The surface this nanobody covers on its target, a Lar family restriction alleviation protein from Pseudomonadota, centres on a helix near the C-terminus and extends to the acidic tail beyond it. It offers both hydrophobic side chains and exposed carboxylates.

Target: MNIRKVKFLEGAIVEPCPTCGNKAEFSIHSDQVGEDLCELWAACKCGHETPAGYRYKDVFGGCGDENVIMAISCWNEAIAGDE

Starting nanobody: QVQLVESGGGLVQAGGSLRLSCAVSGRTFRNRPMGWFRQAPGKEREFVAGILPLSTTTYVADSAKGRFTISRDNAKNSVYLQMDSLKPEDTALYYCAAARPGRGPDYSDPEVYDYWGQGTQVTVSS

Predicted complex (target, then binder):
């Protein structure tokens, strides 16, 4: 399991943490769940996590900035809901 | 419910260009992986191009690299496919598709997408 700390600039599209209101400081967690398959999820600096994760394969470039964006996209959906 | 409506298809000469548009309903558009797929008669649906949410990151199928460009406009809730240097083999029904961010891992796989438009026909004459 790997953890990467990230800080979003003001105006980024990030749902506020429902526990503490944080929109800026998150950790991105990565865990290998299969061959060439990783699950990512975002956690608030206060420790609030969501159960939904983003899965990726190396075909999309590994754990780069795009995968951080996808983890935040999953955070946003978990907090704000689907349609 | 997410609704997708494609437009911009038509008849064009080989070497020509078309721009397809996809209007997407709902407040969650900015947060969705989006894709374009196509299906020619007697063939399976194939991935054409995809775009990640919240970014400008795009992926294009090998058959379309250098010729097709996907983009999105979050203010208009729209996705576009710019198709240049069109060939007769590009003739197909083109579909816009939307996914939820957690559906991956392979956004070139049509089974990952939950919502589909009705398609817009592109016909490229020689």
């Amino acid at each position: 399991m790997n953890i990467r700390k990230v800080k979003f600039l003001e105006g980024a599209i990030v749902e506020p943490c429902p526990t503490c209101g944080n929109k800026a400081e998150f950790s991105i967690h990565s865990d290998q769940v299969g061959e060439d398959l990783c699950e990512l999820w975002a956690a608030c600096k206060c420790g609030h996590e969501t159960p939904a994760g983003y899965r990726y394969k190396d075909v999309f470039g590994g754990c780069g900035d795009e995968n951080v964006i996808m983890a935040i996209s999953c955070w946003n959906e978990a907090i704000a809901g689907d349609e | 419910q997410v609704q997708l409506v494609e437009s911009g298809g038509g008849l064009v000469q080989a070497g020509g260009s078309l721009r397809l548009s996809c209007a997407v309903s709902g407040r969650t558009f900015r947060n969705r992986p989006m894709g374009w797929f196509r299906q020619a008669p007697g063939k399976e649906r194939e991935f054409v191009a995809g775009i990640l949410p919240l970014s400008t990151t795009t992926y294009v199928a090998d058959s379309a690299k250098g010729r097709f460009t996907i983009s999105r406009d979050n203010a208009k809730n729209s996705v576009y496919l710019q198709m240049d240097s069109l060939k007769p083999e590009d003739t197909a029904l083109y579909y816009c598709a939307a996914a939820r961010p957690g559906r991956g891992p392979d956004y070139s796989d049509p089974e990952v997408y939950d919502y589909w438009g009705q398609g817009t026909q592109v016909t490229v004459s020689s």

Every structure and outcome here is a computed prediction, not a laboratory measurement. Residues are numbered sequentially along each chain, without an antibody numbering scheme. Replacements are always in the binder, and each trial is compared with the baseline, the best design so far.

The first trial is P105R in CDR3, where proline rests against target Y56. The replacement is predicted to stabilize the complex. Arginine forms salt bridges with target D58 and E66 and a hydrogen bond to N67, probably outweighing two lost CDR2 contacts. P105R enters the baseline.

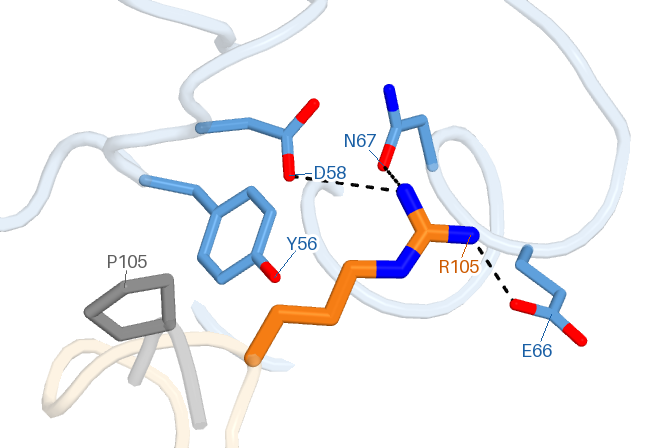
P105R near target Y56, D58, E66 and N67, with the old side chain gray, the new one orange and target residues blue. Here and below, any dashes link polar atoms that lie close in one sampled model; the discussion ignores those that don't recur across predictions.

Next comes L54F+G104L. In CDR2, L54 lies against target I13, I72 and S73, while G104 in CDR3 grazes Y56 and K57. With both applied, predicted binding drops sharply. No reliable pose emerges, so neither enlargement can be singled out.

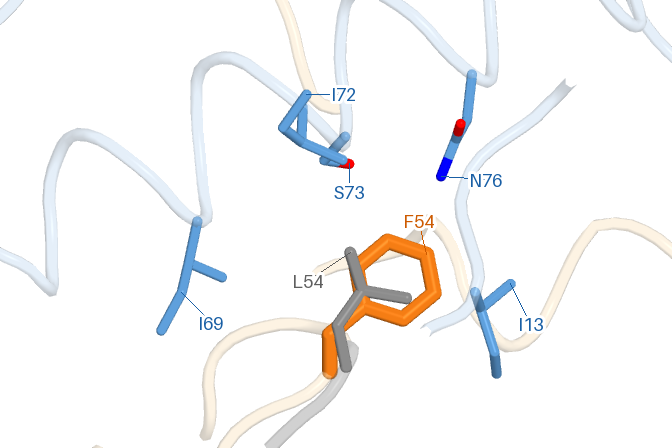
L54F with target I13, I69, I72 and S73.

R32I+Y107F replaces a CDR1 arginine paired with target D82 and a CDR3 tyrosine that brushes M70. This variant is probably far looser than the baseline. Its placement is uncertain; isoleucine cannot keep the salt bridge, a plausible but unisolated cause.

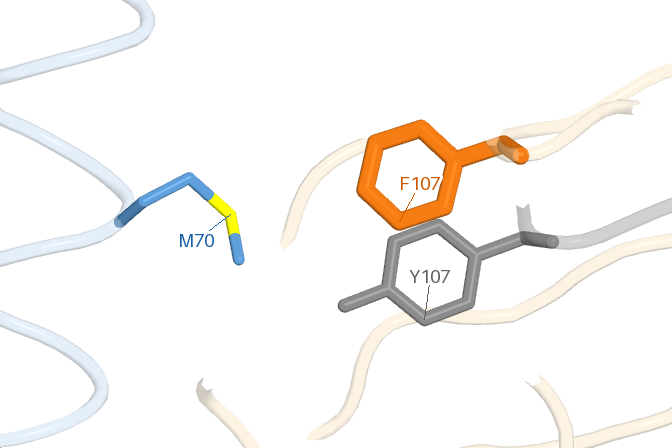
Y107F beside target M70.

R100F+G102S+Y107F reworks CDR3. R100 bridges to target E77 and D82, G102 skims Y56, C74 and E77, and Y107 brushes M70. Modelled binding improves. F100 touches both acids without salt bridges, F107 settles against M70, and S102 meets Y54 and hydrogen-bonds to E77 through backbone and side chain. Those bonds may compensate for the lost charge, though credit is shared. All three carry forward.

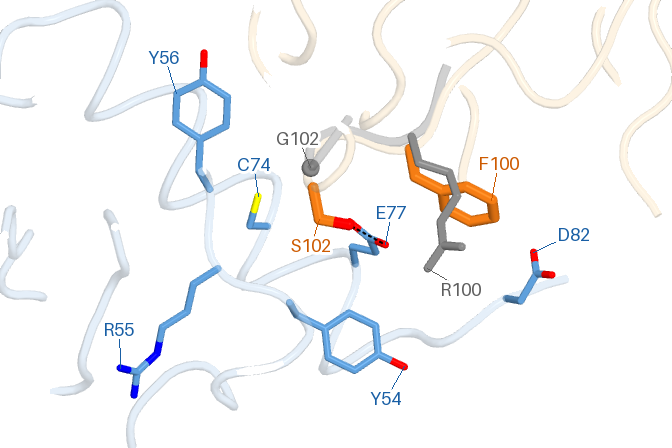
R100F and G102S among target Y54, Y56, C74, E77 and D82.

P53T alters a CDR2 proline that sits against target M70 and S73. It is predicted to destabilize the complex greatly. Threonine keeps both contacts and adds a hydrogen bond to S73, while binder Y59 loses its bond to target E66. The contacts explain little; perhaps proline's rigid ring shapes the loop.

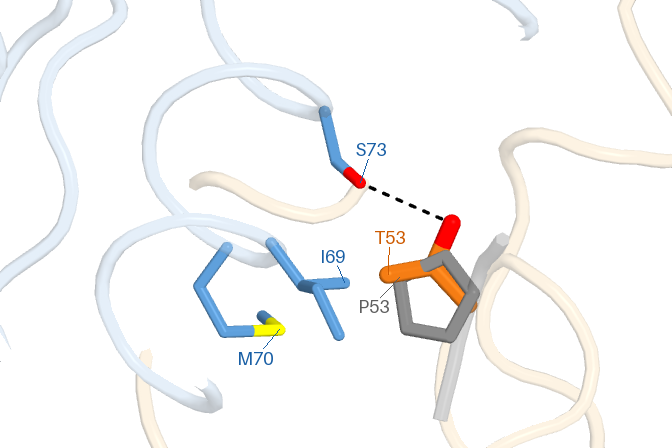
P53T with target I69, M70 and S73.

S102E replaces the serine that touches target Y54 and bonds to E77. Expected binding falls steeply. The nanobody finds no dependable position, plausibly because a longer, negative side chain crowds the site and repels E77.

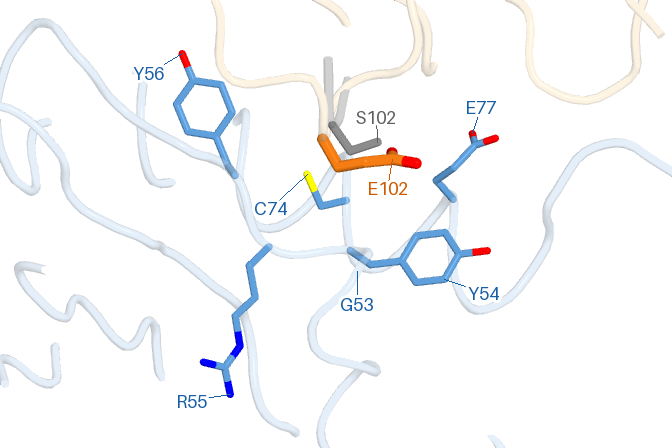
S102E near target Y54, C74 and E77.

N31K changes a CDR1 asparagine that hydrogen-bonds to target N76 and the backbone of S73. The variant is probably much looser. Lysine touches I13 and N76 and reaches E15 for a salt bridge, which apparently cannot replace the short amide's two bonds to the helix.

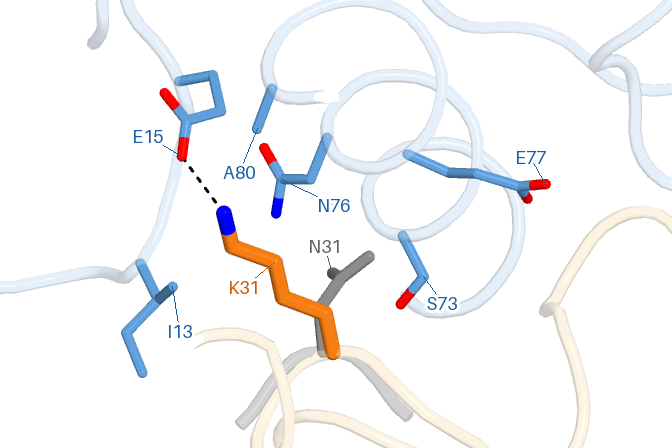
N31K with target I13, E15, S73 and N76.

In T28Y+R105K, the CDR1 threonine hydrogen-bonds to target E83 through backbone and side chain, while R105 now only grazes K57. Predicted binding worsens. Y28 bonds to E15 and touches N76 and A80, K105 stays peripheral, and binder N31 loses close contact with N76. Releasing the target's tail may be the cost, though both residues changed.

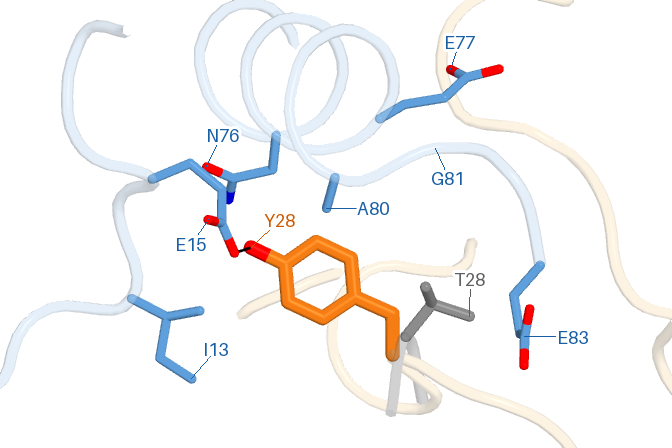
T28Y among target E15, N76, A80 and E83.

R27S+R32G+L54F changes R27, with its backbone bond to target E83; R32, paired with D82; and L54, against I13 and S73. The combination strongly destabilizes the modelled complex. No convincing arrangement remains. Removing two positive charges near an acidic tail is a likely contributor.

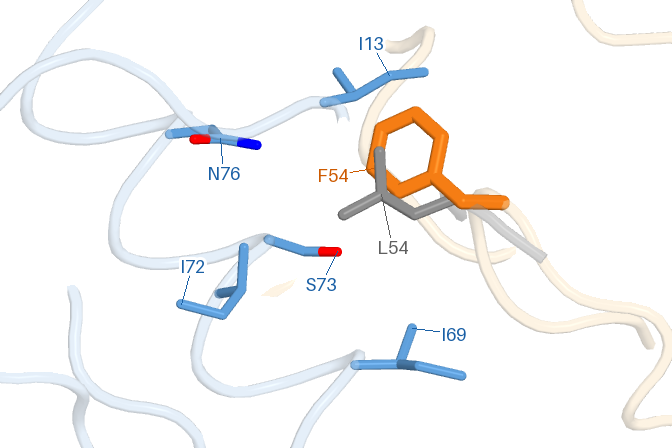
L54F beside target I13, I69 and S73.

R105Y replaces the arginine lightly touching target K57. Computed binding goes far down. Tyrosine leans on target Y54, binder S102 loses its contact there, and binder N31 gains a bond to S73. The ring may disturb CDR3's fit, or arginine's charge may matter more than its sparse contacts suggest.

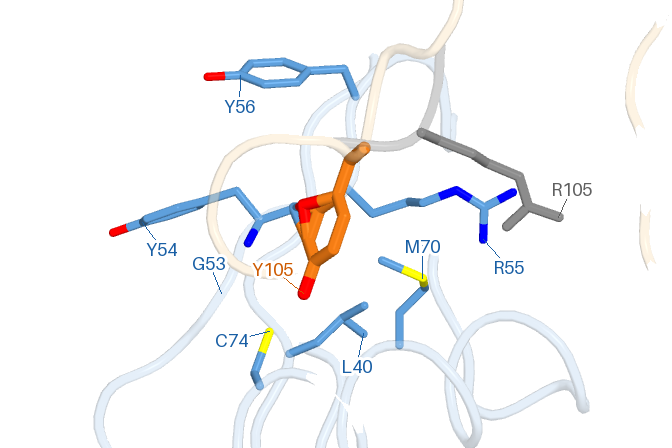
R105Y near target Y54, Y56 and M70.

L52P alters the CDR2 leucine resting on target E66. The result is probably far looser than the baseline. Proline makes no lasting contact, and its constrained backbone could distort the loop.

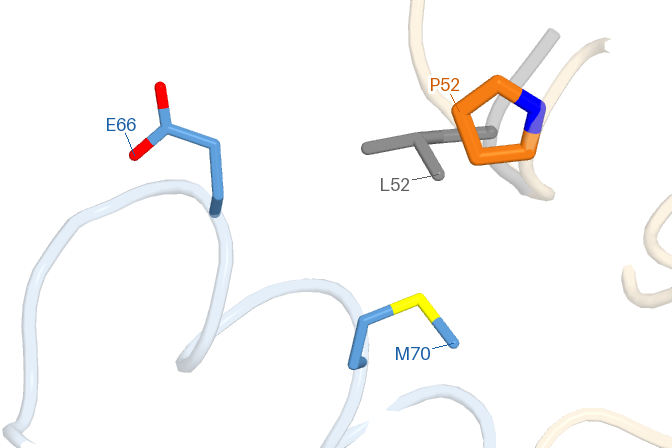
L52P with target E66 and M70.

N31Y+S55E+S102L replaces N31, bonded to target S73 and N76; S55 in CDR2, grazing I69; and S102, bonded to E77. Predicted binding worsens drastically. The pose is unresolved and blame cannot be divided, but two small hydrogen-bonding residues have given way to bulky ones.

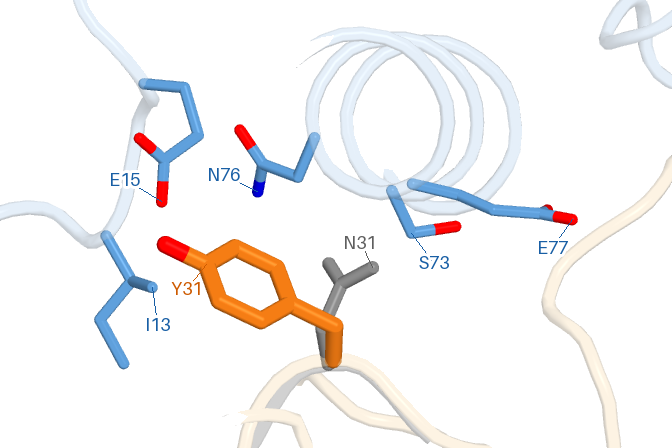
N31Y overlaid on the baseline pose, with target S73, N76 and E77.

R27K+P101K changes R27, whose backbone bonds to target E83, and the CDR3 proline nestled against S73, C74 and E77. The pair is expected to destabilize the complex severely. No trustworthy pose results. R27K conserves charge, so suspicion leans toward the long lysine replacing a compact ring.

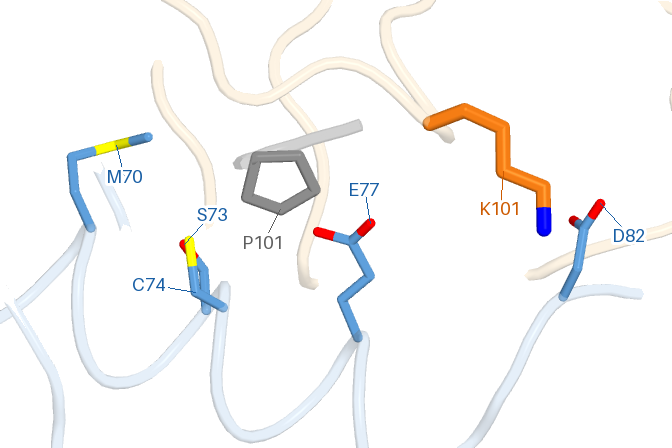
P101K overlaid on the baseline pose, with target S73, C74 and E77.

G104L+E111S changes two CDR3 residues: G104 skims target Y56 and K57, and E111 has no stable contact. Predicted binding goes up. Leucine reaches target M70 as binder F107 leaves it, and S111 stays off the interface. Hydrophobic cover for methionine may help, as may removing a negative charge near an acidic target. Both are kept.

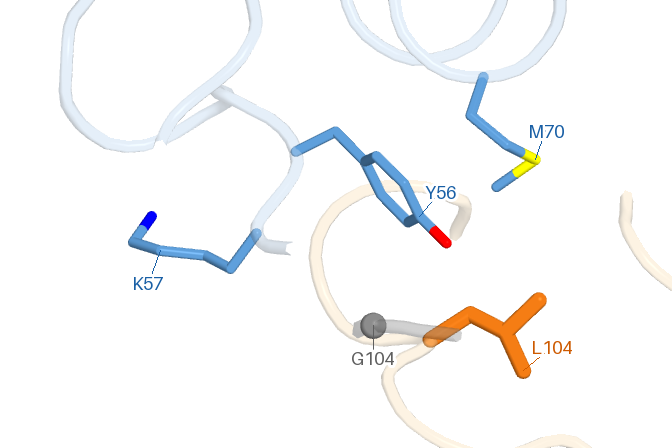
G104L with target Y56, K57 and M70.

In L54F+F100R+V112E, L54 touches target I13 and S73, F100 touches E77 and D82, and V112 in CDR3 makes no steady contact. This variant is probably tighter than the baseline. F54 adds target I69, the restored R100 bridges to E77, and E112 remains out of contact. Binder Y115 gains D82, while R27 loses a bond to A80. Fuller hydrophobic contact and charge pairing plausibly contribute, and all three stay. L54F featured in two earlier losses, so its context evidently matters.

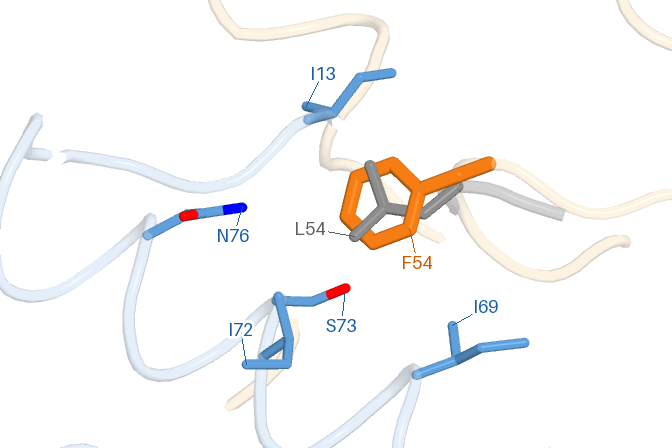
L54F against target I13, I69 and S73.

R32W+S102G replaces the arginine paired with target D82 and the serine bonded to E77. Modelled binding worsens greatly. Both new residues make only glancing contacts, and binder R27 and T28 release E83. New salt bridges from binder R27 to E77 and R30 to E15, plus a backbone bond from L104 to Y56, apparently cannot compensate.

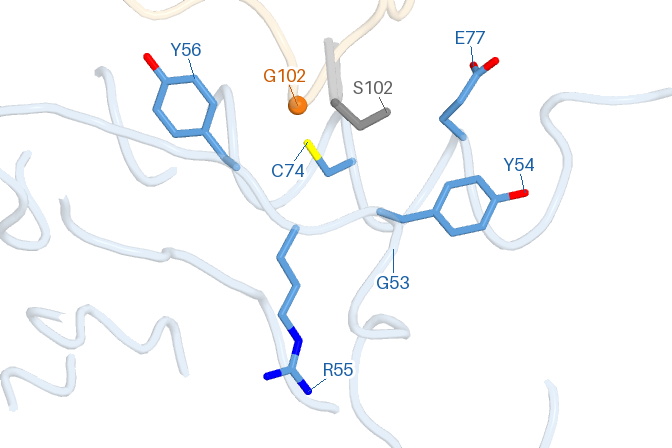
S102G near target Y56, C74 and E77.

S102M again changes the serine that meets target Y54 and bonds to E77. It is predicted to destabilize the complex heavily, leaving no credible pose. Methionine is uncharged, so repulsion alone cannot explain the losses here; small size and a hydroxyl probably matter.

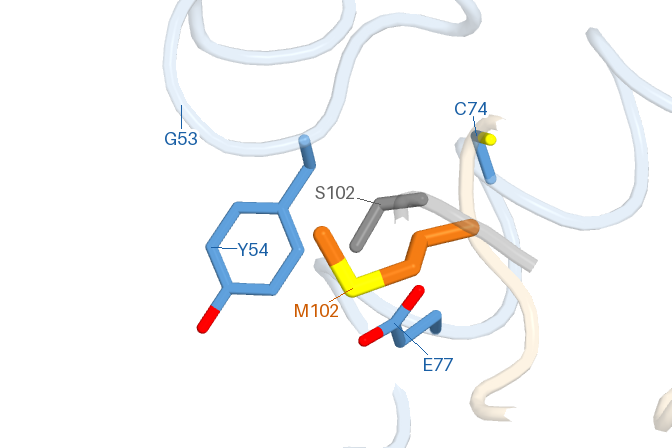
S102M overlaid on the baseline pose, with target Y54, C74 and E77.

P53K replaces the proline now lying against target I69 and M70. Expected binding plummets. The nanobody has no well-defined placement. As with threonine, the loop loses a rigid ring, and a polar group likely suits this hydrophobic patch poorly.

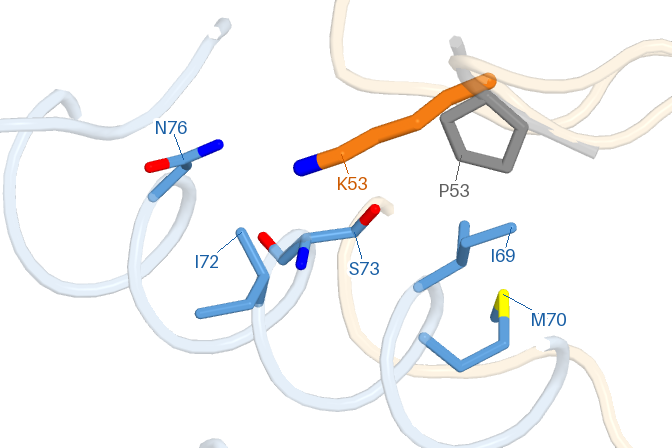
P53K with target I69, M70 and S73.

The best design overall is the baseline set by L54F+F100R+V112E. Relative to the start it carries L54F+G102S+G104L+P105R+Y107F+E111S+V112E, with position 100 back at arginine. It is predicted to bind far better than the starting nanobody, with a confidently modelled interface.

Final nanobody: QVQLVESGGGLVQAGGSLRLSCAVSGRTFRNRPMGWFRQAPGKEREFVAGILPFSTTTYVADSAKGRFTISRDNAKNSVYLQMDSLKPEDTALYYCAAARPSRLRDFSDPSEYDYWGQGTQVTVSS

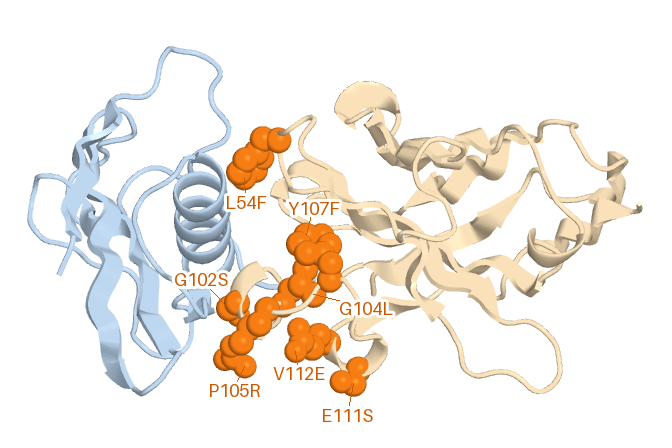
The whole final complex, with the target pale blue, the binder pale orange and side chains that differ from the start as orange spheres.

Against this target, the predictions favor hydrophobic cover for I13, I69 and M70, supplied by binder L52, P53 and F54. Along the helix they favor compact side chains: an amide at binder 31 for target S73 and N76, proline at 101 against S73 and C74, and serine at 102 for E77. The acidic end suits arginines, with binder R100 pairing with E77 and R32 with D82, while the backbones of binder 27 and 28 hold E83. Arginine is also preferred at 105, although its early salt bridges do not persist.

The predictions argue against longer side chains at binder 31 and 102, proline at 52, and giving up P53 or, less certainly, P101 and R32, which were only changed in combinations. A new hydrogen bond or salt bridge is favored only when the contacts and loop shapes that already hold the helix and tail appear to survive.